Target, an intracellular sulfur oxidation DsrE/DsrF family protein from Burkholderiales: MSDQAVLKVVLHAPTADALQRARSNAGNLLREEPGAHVKIVLNAQAAIAALDEPQEALDAITWLCPNTLNRANRQNRAPLQVLAHGAILELARLQQDGWAYIRT

Starting design, a 90-residue minibinder: SYREIRERIKRIAREYEDHEEANDLLLAVIVLFQMLEAGMSPDKIERFYRSTKGSIERALRRTGEKVFAELREVLEMIHEEFLKALAASQ

The two are predicted to dock like this:
Amino acid sequence: MSDQAVLKVVLHAPTADALQRARSNAGNLLREEPGAHVKIVLNAQAAIAALDEPQEALDAITWLCPNTLNRANRQNRAPLQVLAHGAILELARLQQDGWAYIRT
Amino acid sequence: SYREIRERIKRIAREYEDHEEANDLLLAVIVLFQMLEAGMSPDKIERFYRSTKGSIERALRRTGEKVFAELREVLEMIHEEFLKALAASQ
Repeated sequence: MSDQAVLKVVLHAPTADALQRARSNAGNLLREEPGAHVKIVLNAQAAIAALDEPQEALDAITWLCPNTLNRANRQNRAPLQVLAHGAILELARLQQDGWAYIRT
Repeated sequence: SYREIRERIKRIAREYEDHEEANDLLLAVIVLFQMLEAGMSPDKIERFYRSTKGSIERALRRTGEKVFAELREVLEMIHEEFLKALAASQ
């Protein structure tokens, strides 16, 4: 029996264009590997773009940097998630926990 | 089981790869499954389940297409696993 670890991928997008690529890549990856775990982590303009442009399926696994929300004076919208800390710390911690990091 | 759910999802993705609406709903089903596997809060899982179920049932009612009945079946398999996990955490 082969020992296969669960594929864990965090897609990081700091811009609106990167957000669109992150959404496309997440969809493709999840359909190809349904057992994979994917997080989309957004800061800067990507977080604002996600608030303005819903993606029904992927918003539930999309995490916004709280510092970005505070600076922009924006409130979160369900089902988007908000990180408990800054996006950079989250990305670093995920990589320590074996998540593959991909900046889109 | 989780394996059966993954196998069903892969089959639907392959069989209906050119069906845009079905693939959008399939993505929601996959995300719900990930939320369960990741142990996200029961309230978030239940809310997302209800939203996804509503969308699938509306598509099935509107079109009558088999793919939406297949998606509903997988969604209910995921919900059953969710209820089992919830009961085990008492």

The site comprised two helical patches on the target, Gly27 to Arg31 and Ala57 to Ile61, along with the Pro34–Gly35 loop, the His37–Val38 strand and Gln81. Binder helix 2 lay across the helical patches and the strand, helix 1 met the loop, and helix 3 reached Ala57, Ala60 and Gln81. Every structure and effect on binding described here came from computation, not experiment.

## Glu37Arg and Met40Tyr

The first mutant combined Glu37Arg in binder helix 2 with Met40Tyr in the following loop, and predicted binding was improved over the start. Both original residues had only grazed the target. Arg37 hydrogen-bonded to target His37 and the backbone of Pro34, Gly35 and Ala36, while Tyr40 bonded to the backbone of target Ala60. Long hydrogen-bond donors plausibly suited these exposed stretches of main chain, though neither change was tested alone. This mutant became the current lead.

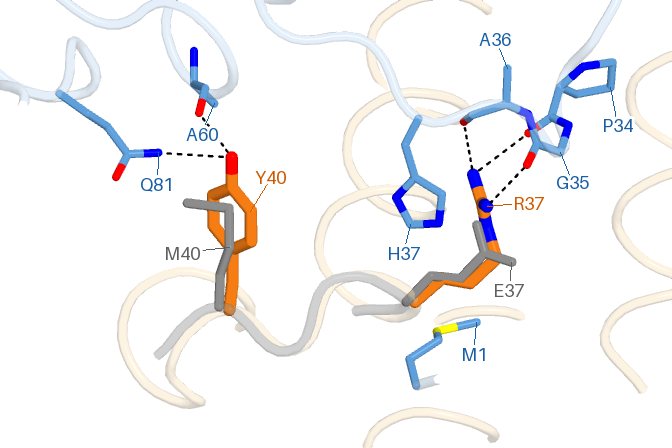
Glu37Arg and Met40Tyr near target Pro34 to His37, Ala60 and Gln81, with old side chains gray, new ones orange and target residues blue. Each close-up shows one of several predicted models, with close polar atoms joined by dashes; the text follows the consensus of the predictions, so the two can differ.

## Arg37Tyr

Arg37Tyr was predicted to be neutral, and the current lead was kept. Tyrosine gave up the arginine's hydrogen bonds and only brushed target His37. New contacts elsewhere may have compensated: binder Arg6 formed a salt bridge with target Glu33, and binder Phe33 and Ala38 met target Pro34 and His37, respectively.

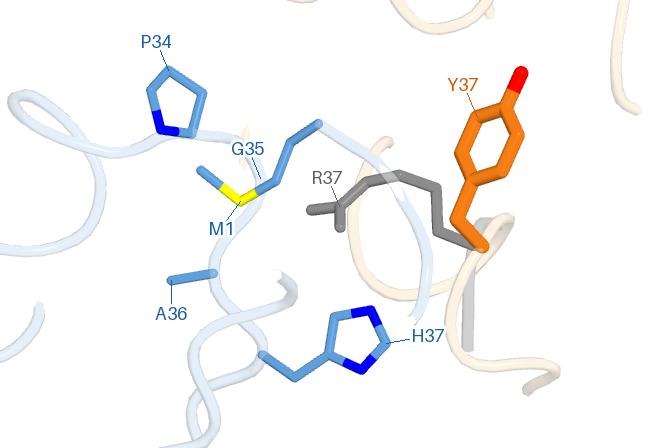
Arg37Tyr beside target Pro34, Gly35, Ala36 and His37.

## Lys10Trp and Lys44His

Pairing Lys10Trp in helix 1 with Lys44His in helix 3 greatly reduced predicted binding. Lys10 had rested against target Pro34, and Lys44 had hydrogen-bonded to target Gln81. Both rings made only marginal contact, perhaps because they could not follow the paths of the flexible lysines. Their separate costs were not resolved.

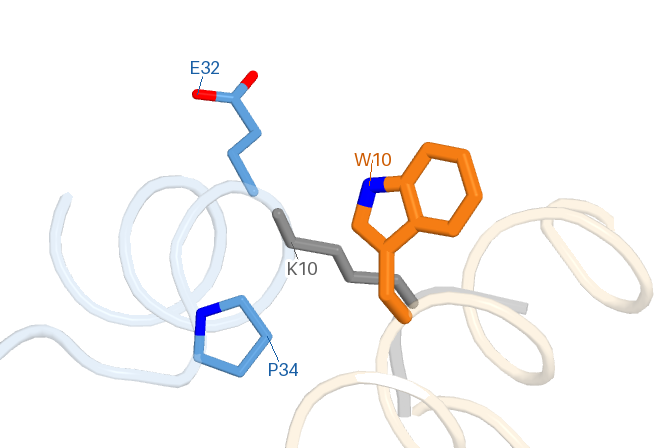
Lys10Trp beside target Glu32 and Pro34.

## Arg37Phe and Tyr40His

Together, Arg37Phe and Tyr40His were predicted to be strongly deleterious. Phe37 lay against target Gly35 and His37 but could not replace the arginine's hydrogen bonds. His40 kept the bond to the target's Ala60 backbone and added one to Gln81. Binder Leu27 also lost its packing with target Gly27 and Leu30, so the damage may have spread along helix 2.

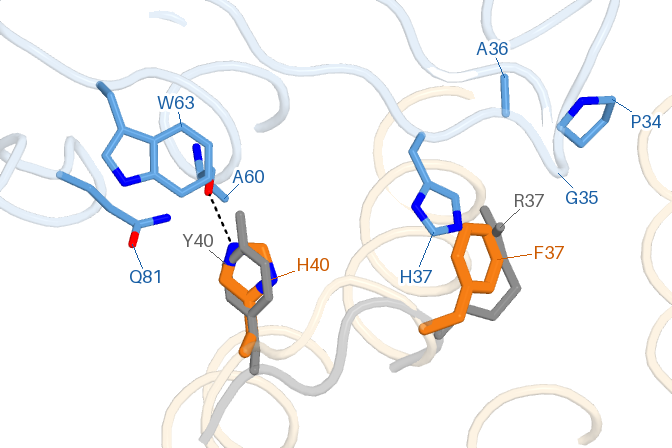
Arg37Phe and Tyr40His with target Gly35, His37, Ala60 and Gln81.

## Arg37Leu

Predicted binding was reduced by Arg37Leu alone. Leucine preserved the packing against target Gly35 but none of the arginine's hydrogen bonds. Nearby bonds also shifted, with binder Gln34 moving from the backbone of target Val38 to that of Ala36, and binder Tyr40 from target Ala60 to Trp63.

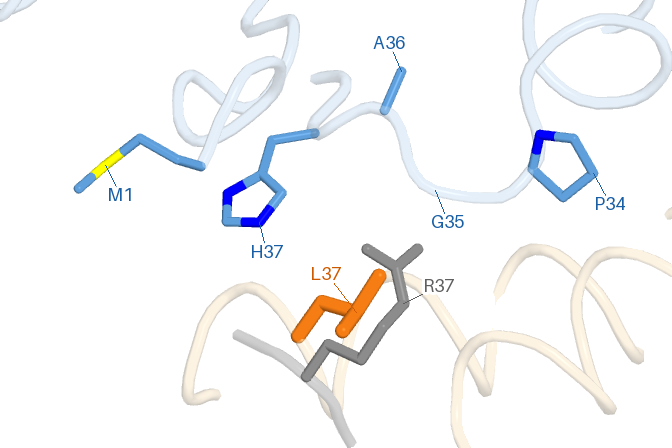
Arg37Leu next to target Pro34 through His37.

## Arg37Gln

Arg37Gln sharply reduced predicted binding. Although glutamine can donate hydrogen bonds, it is shorter than arginine and scarcely reached target Pro34, Gly35 and His37. Losing the arginine's bonds thus seemed costly unless other contacts made up for them, as may have happened with tyrosine.

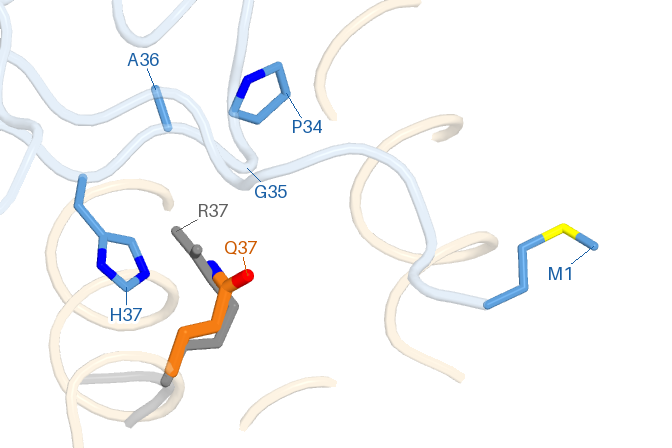
Arg37Gln with target Pro34, Gly35 and His37.

## Met35Trp

In helix 2, Met35Trp was predicted to be deleterious. Like methionine, tryptophan packed against target Ala60, and it added a hydrogen bond to that residue's backbone. However, binder Tyr40 lost its own bond there, and binder Val31 came away from target Ile61. The bulky indole probably gained its contact at its neighbors' expense.

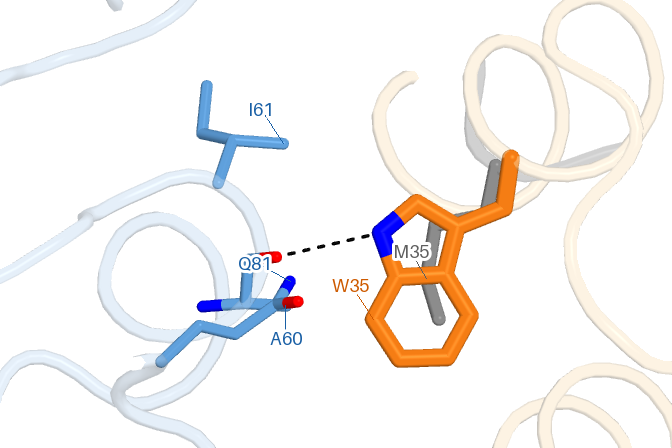
Met35Trp near target Ala60, Ile61 and Gln81.

## Arg37Gln and Lys44Gln

The mutant carrying Arg37Gln and Lys44Gln had reduced predicted binding. Gln37 again fell short of hydrogen-bonding to the target loop, and Gln44 lost the lysine's bond to target Gln81. The contacts did not explain why the penalty was milder than for Arg37Gln alone.

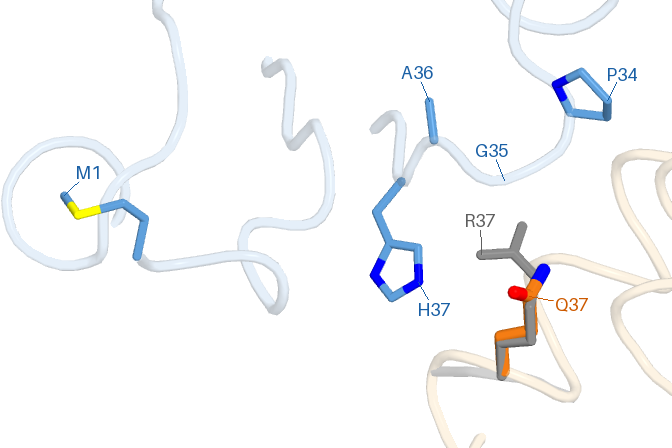
The Arg37Gln change of this pair, beside target Pro34 through His37.

## Ala38Leu

Ala38Leu, in helix 2, was predicted to be highly deleterious. Alanine had sat just within reach of target His37, whereas leucine engaged target Ala5. Binder Ile30 and Val31 lost contact with target Pro34 and Ile61, respectively, suggesting that the extra bulk shifted the helix on the site.

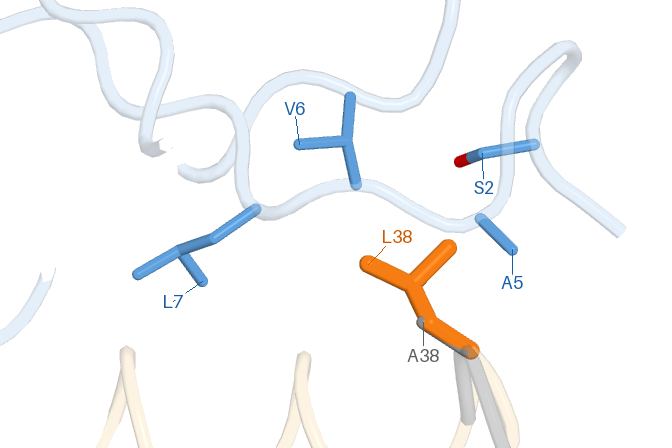
Ala38Leu near target Ser2, Ala5, Val6 and Leu7, with the old binder superimposed on the new pose.

## Arg6Ile

Arg6Ile, in helix 1, improved predicted binding. Arginine had packed against target Gly35, while isoleucine covered both Gly35 and Pro34. A compact, branched hydrophobic side chain likely fitted this uncharged turn better. The change was carried into the current lead.

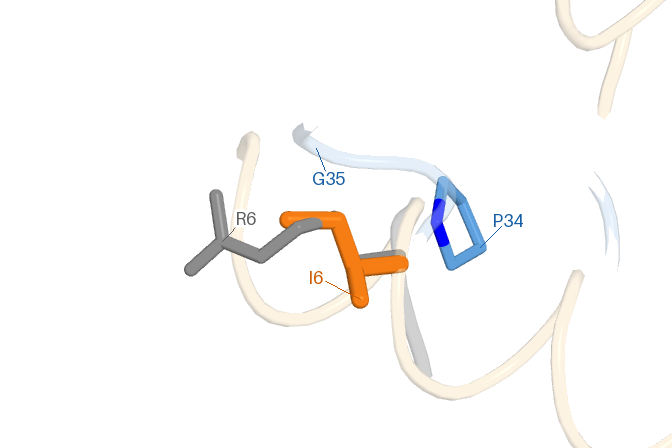
Arg6Ile beside target Pro34 and Gly35.

## Lys44Glu

The charge reversal Lys44Glu in helix 3 was predicted to be beneficial. Both residues hydrogen-bonded to target Gln81, whose amide can pair with a donor or an acceptor, so the contacts did not explain the gain. Glu44 joined Ile6, Arg37 and Tyr40 in the current lead.

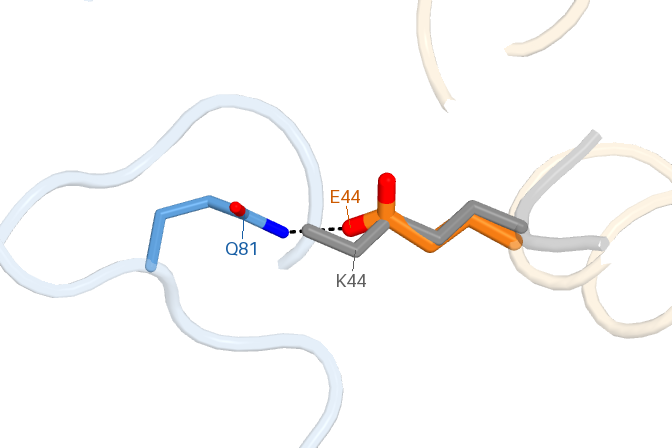
Lys44Glu next to target Gln81.

## Leu27Tyr and Ala28Leu

With Leu27Tyr and Ala28Leu in helix 2, predicted binding was reduced. Leu27 had bridged the target's helical patches through Gly27, Leu30, Ala57 and Leu58, but tyrosine met only Gly27 and Arg31. Leu28 packed against target Glu56 and Ala57, where alanine had made little contact. That gain apparently did not offset losing the bridge, along with binder Ile30's packing against target Arg31 and Pro34.

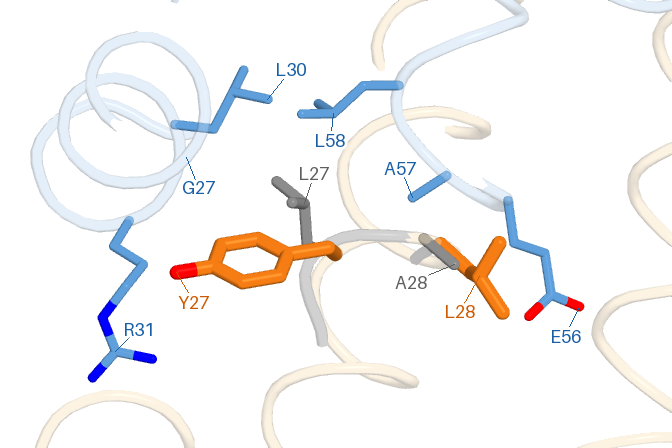
Leu27Tyr and Ala28Leu among target Gly27, Leu30, Arg31 and Glu56 to Leu58.

## Phe33Ile

Phe33Ile, also in helix 2, was predicted to be deleterious. In the current lead the phenyl ring lay against target Pro34, a pairing that proline often favors, whereas isoleucine found no consistent partner. Binder Ile6 and Arg37 also lost some of their contacts with the target loop, so the ring may have helped position them.

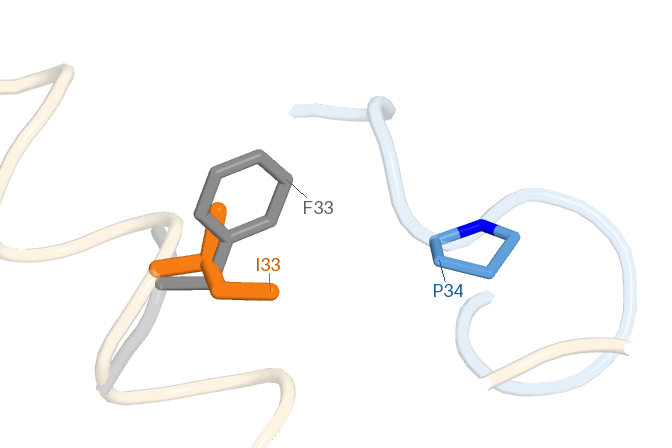
Phe33Ile beside target Pro34.

## Ile30Leu and Gln34Arg

Predicted binding was greatly reduced by the helix 2 pair Ile30Leu and Gln34Arg. Leu30 kept the isoleucine's target partners, Leu30, Arg31 and Pro34. Arg34 hydrogen-bonded to target His37 but gave up the glutamine's packing and backbone bond at Val38, and binder Leu27 lost part of its packing. Leaving the strand backbone was a plausible cause, although neither change was isolated.

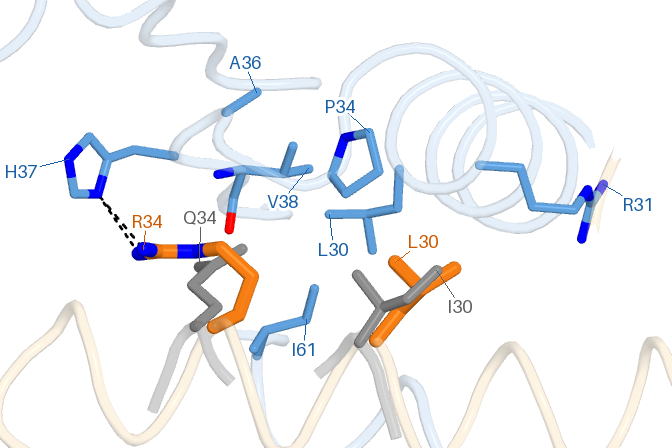
Ile30Leu and Gln34Arg with target Leu30, Arg31, Pro34, His37 and Val38.

## Ile9Met and Lys10Arg

Ile9Met and Lys10Arg in helix 1 left predicted binding essentially unchanged. Both positions still rested on target Pro34, and Arg10 added a salt bridge to target Glu33. Lost contacts, between binder Ile6 and target Pro34 and in binder Arg37's hydrogen bond to target His37, may have cancelled any gain. The pair was not kept.

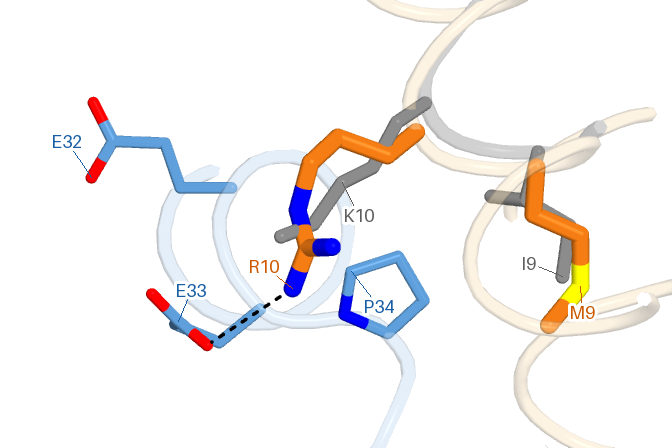
Ile9Met and Lys10Arg near target Glu32, Glu33 and Pro34.

## Asn23Trp

Early in helix 2, Asn23Trp was predicted to be strongly deleterious. The hydrogen bond from this position's backbone to target Arg31 survived, and the indole added packing against the same arginine. The contacts offered no explanation for so large a penalty.

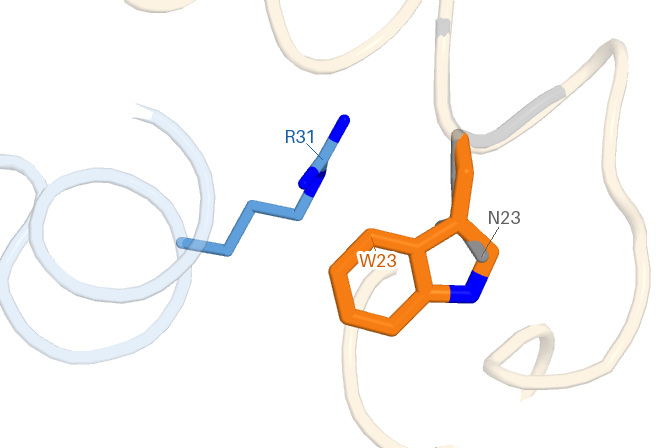
Asn23Trp next to target Arg31.

## Ala13Gln

Ala13Gln in helix 1 reduced predicted binding. Glutamine packed against target Arg31, which alanine had only skimmed, and binder Leu27 also gained contact there. Meanwhile binder Ile6 slipped off target Pro34, a loss that may have outweighed the added packing.

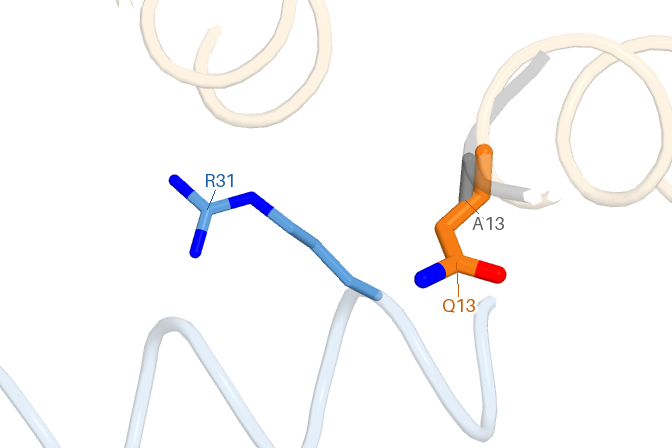
Ala13Gln beside target Arg31.

## Ala13Lys

At the same position, Ala13Lys was predicted to be neutral. Lysine also packed against target Arg31, but added a salt bridge to target Glu32 and left binder Ile6 in place. Those differences could explain why it fared better than glutamine, but it offered no clear advantage over alanine, which was retained.

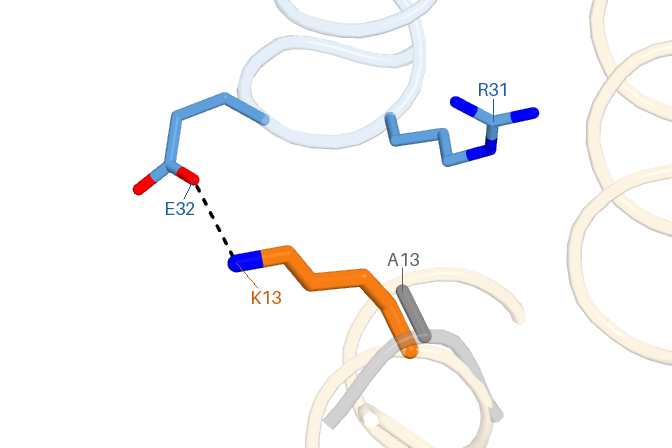
Ala13Lys with target Arg31 and Glu32.

## Leu27Tyr and Phe48Lys

Combining Leu27Tyr in helix 2 with Phe48Lys in helix 3 greatly reduced predicted binding. Tyr27 hydrogen-bonded to target Arg31 but again abandoned Leu30, Ala57 and Leu58. Phe48 had covered target Ala57 and Ala60, whereas lysine bonded to the backbone of Glu56 and Ala57. Together the changes traded nonpolar packing for polar contacts, probably a poor exchange on this hydrophobic surface.

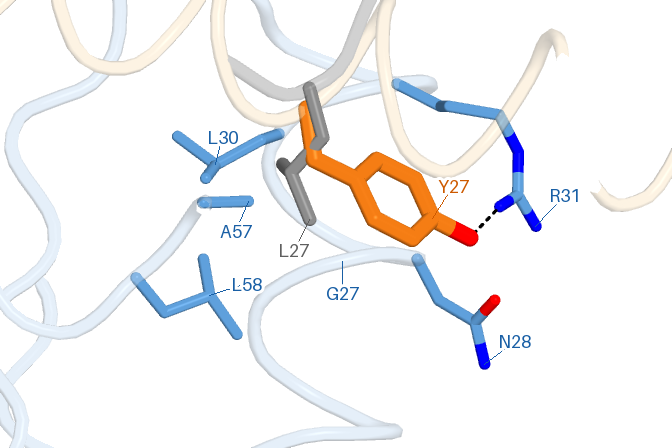
Leu27Tyr among target Gly27, Leu30, Arg31, Ala57 and Leu58.

## Overall design and target preferences

The best design carried Arg6Ile, Glu37Arg, Met40Tyr and Lys44Glu. Its predicted binding was greatly improved over the start, and its interface was modelled with confidence.

Final sequence: SYREIIERIKRIAREYEDHEEANDLLLAVIVLFQMLRAGYSPDEIERFYRSTKGSIERALRRTGEKVFAELREVLEMIHEEFLKALAASQ

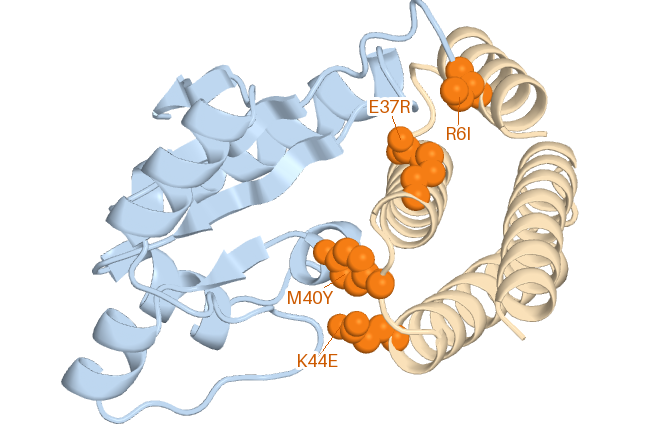
The final complex, with the target pale blue, the binder pale orange and side chains that differ from the start shown as orange spheres.

The predictions favored a nonpolar center, with binder Leu27 bridging the target's helical patches and Ile30, Val31, Met35 and Phe48 packing alongside. Around target Pro34 they favored hydrophobic cover from binder Ile6 and Ile9, a long flexible side chain at position 10 and an aromatic ring at 33.

Around that center, the preferred design hydrogen-bonded to exposed target backbone, through Gln34 to Val38, Arg37 to the Pro34–Ala36 loop and Tyr40 to Ala60. Only tyrosine matched arginine among the replacements at binder position 37, and glutamate was preferred to lysine at 44, opposite target Gln81.

The predictions argued against added bulk at binder positions 23, 35 and 38, glutamine at 13, leucine or glutamine at 37, and combinations that made the nonpolar center more polar. An added contact was generally not favored when it displaced existing packing or backbone hydrogen bonds.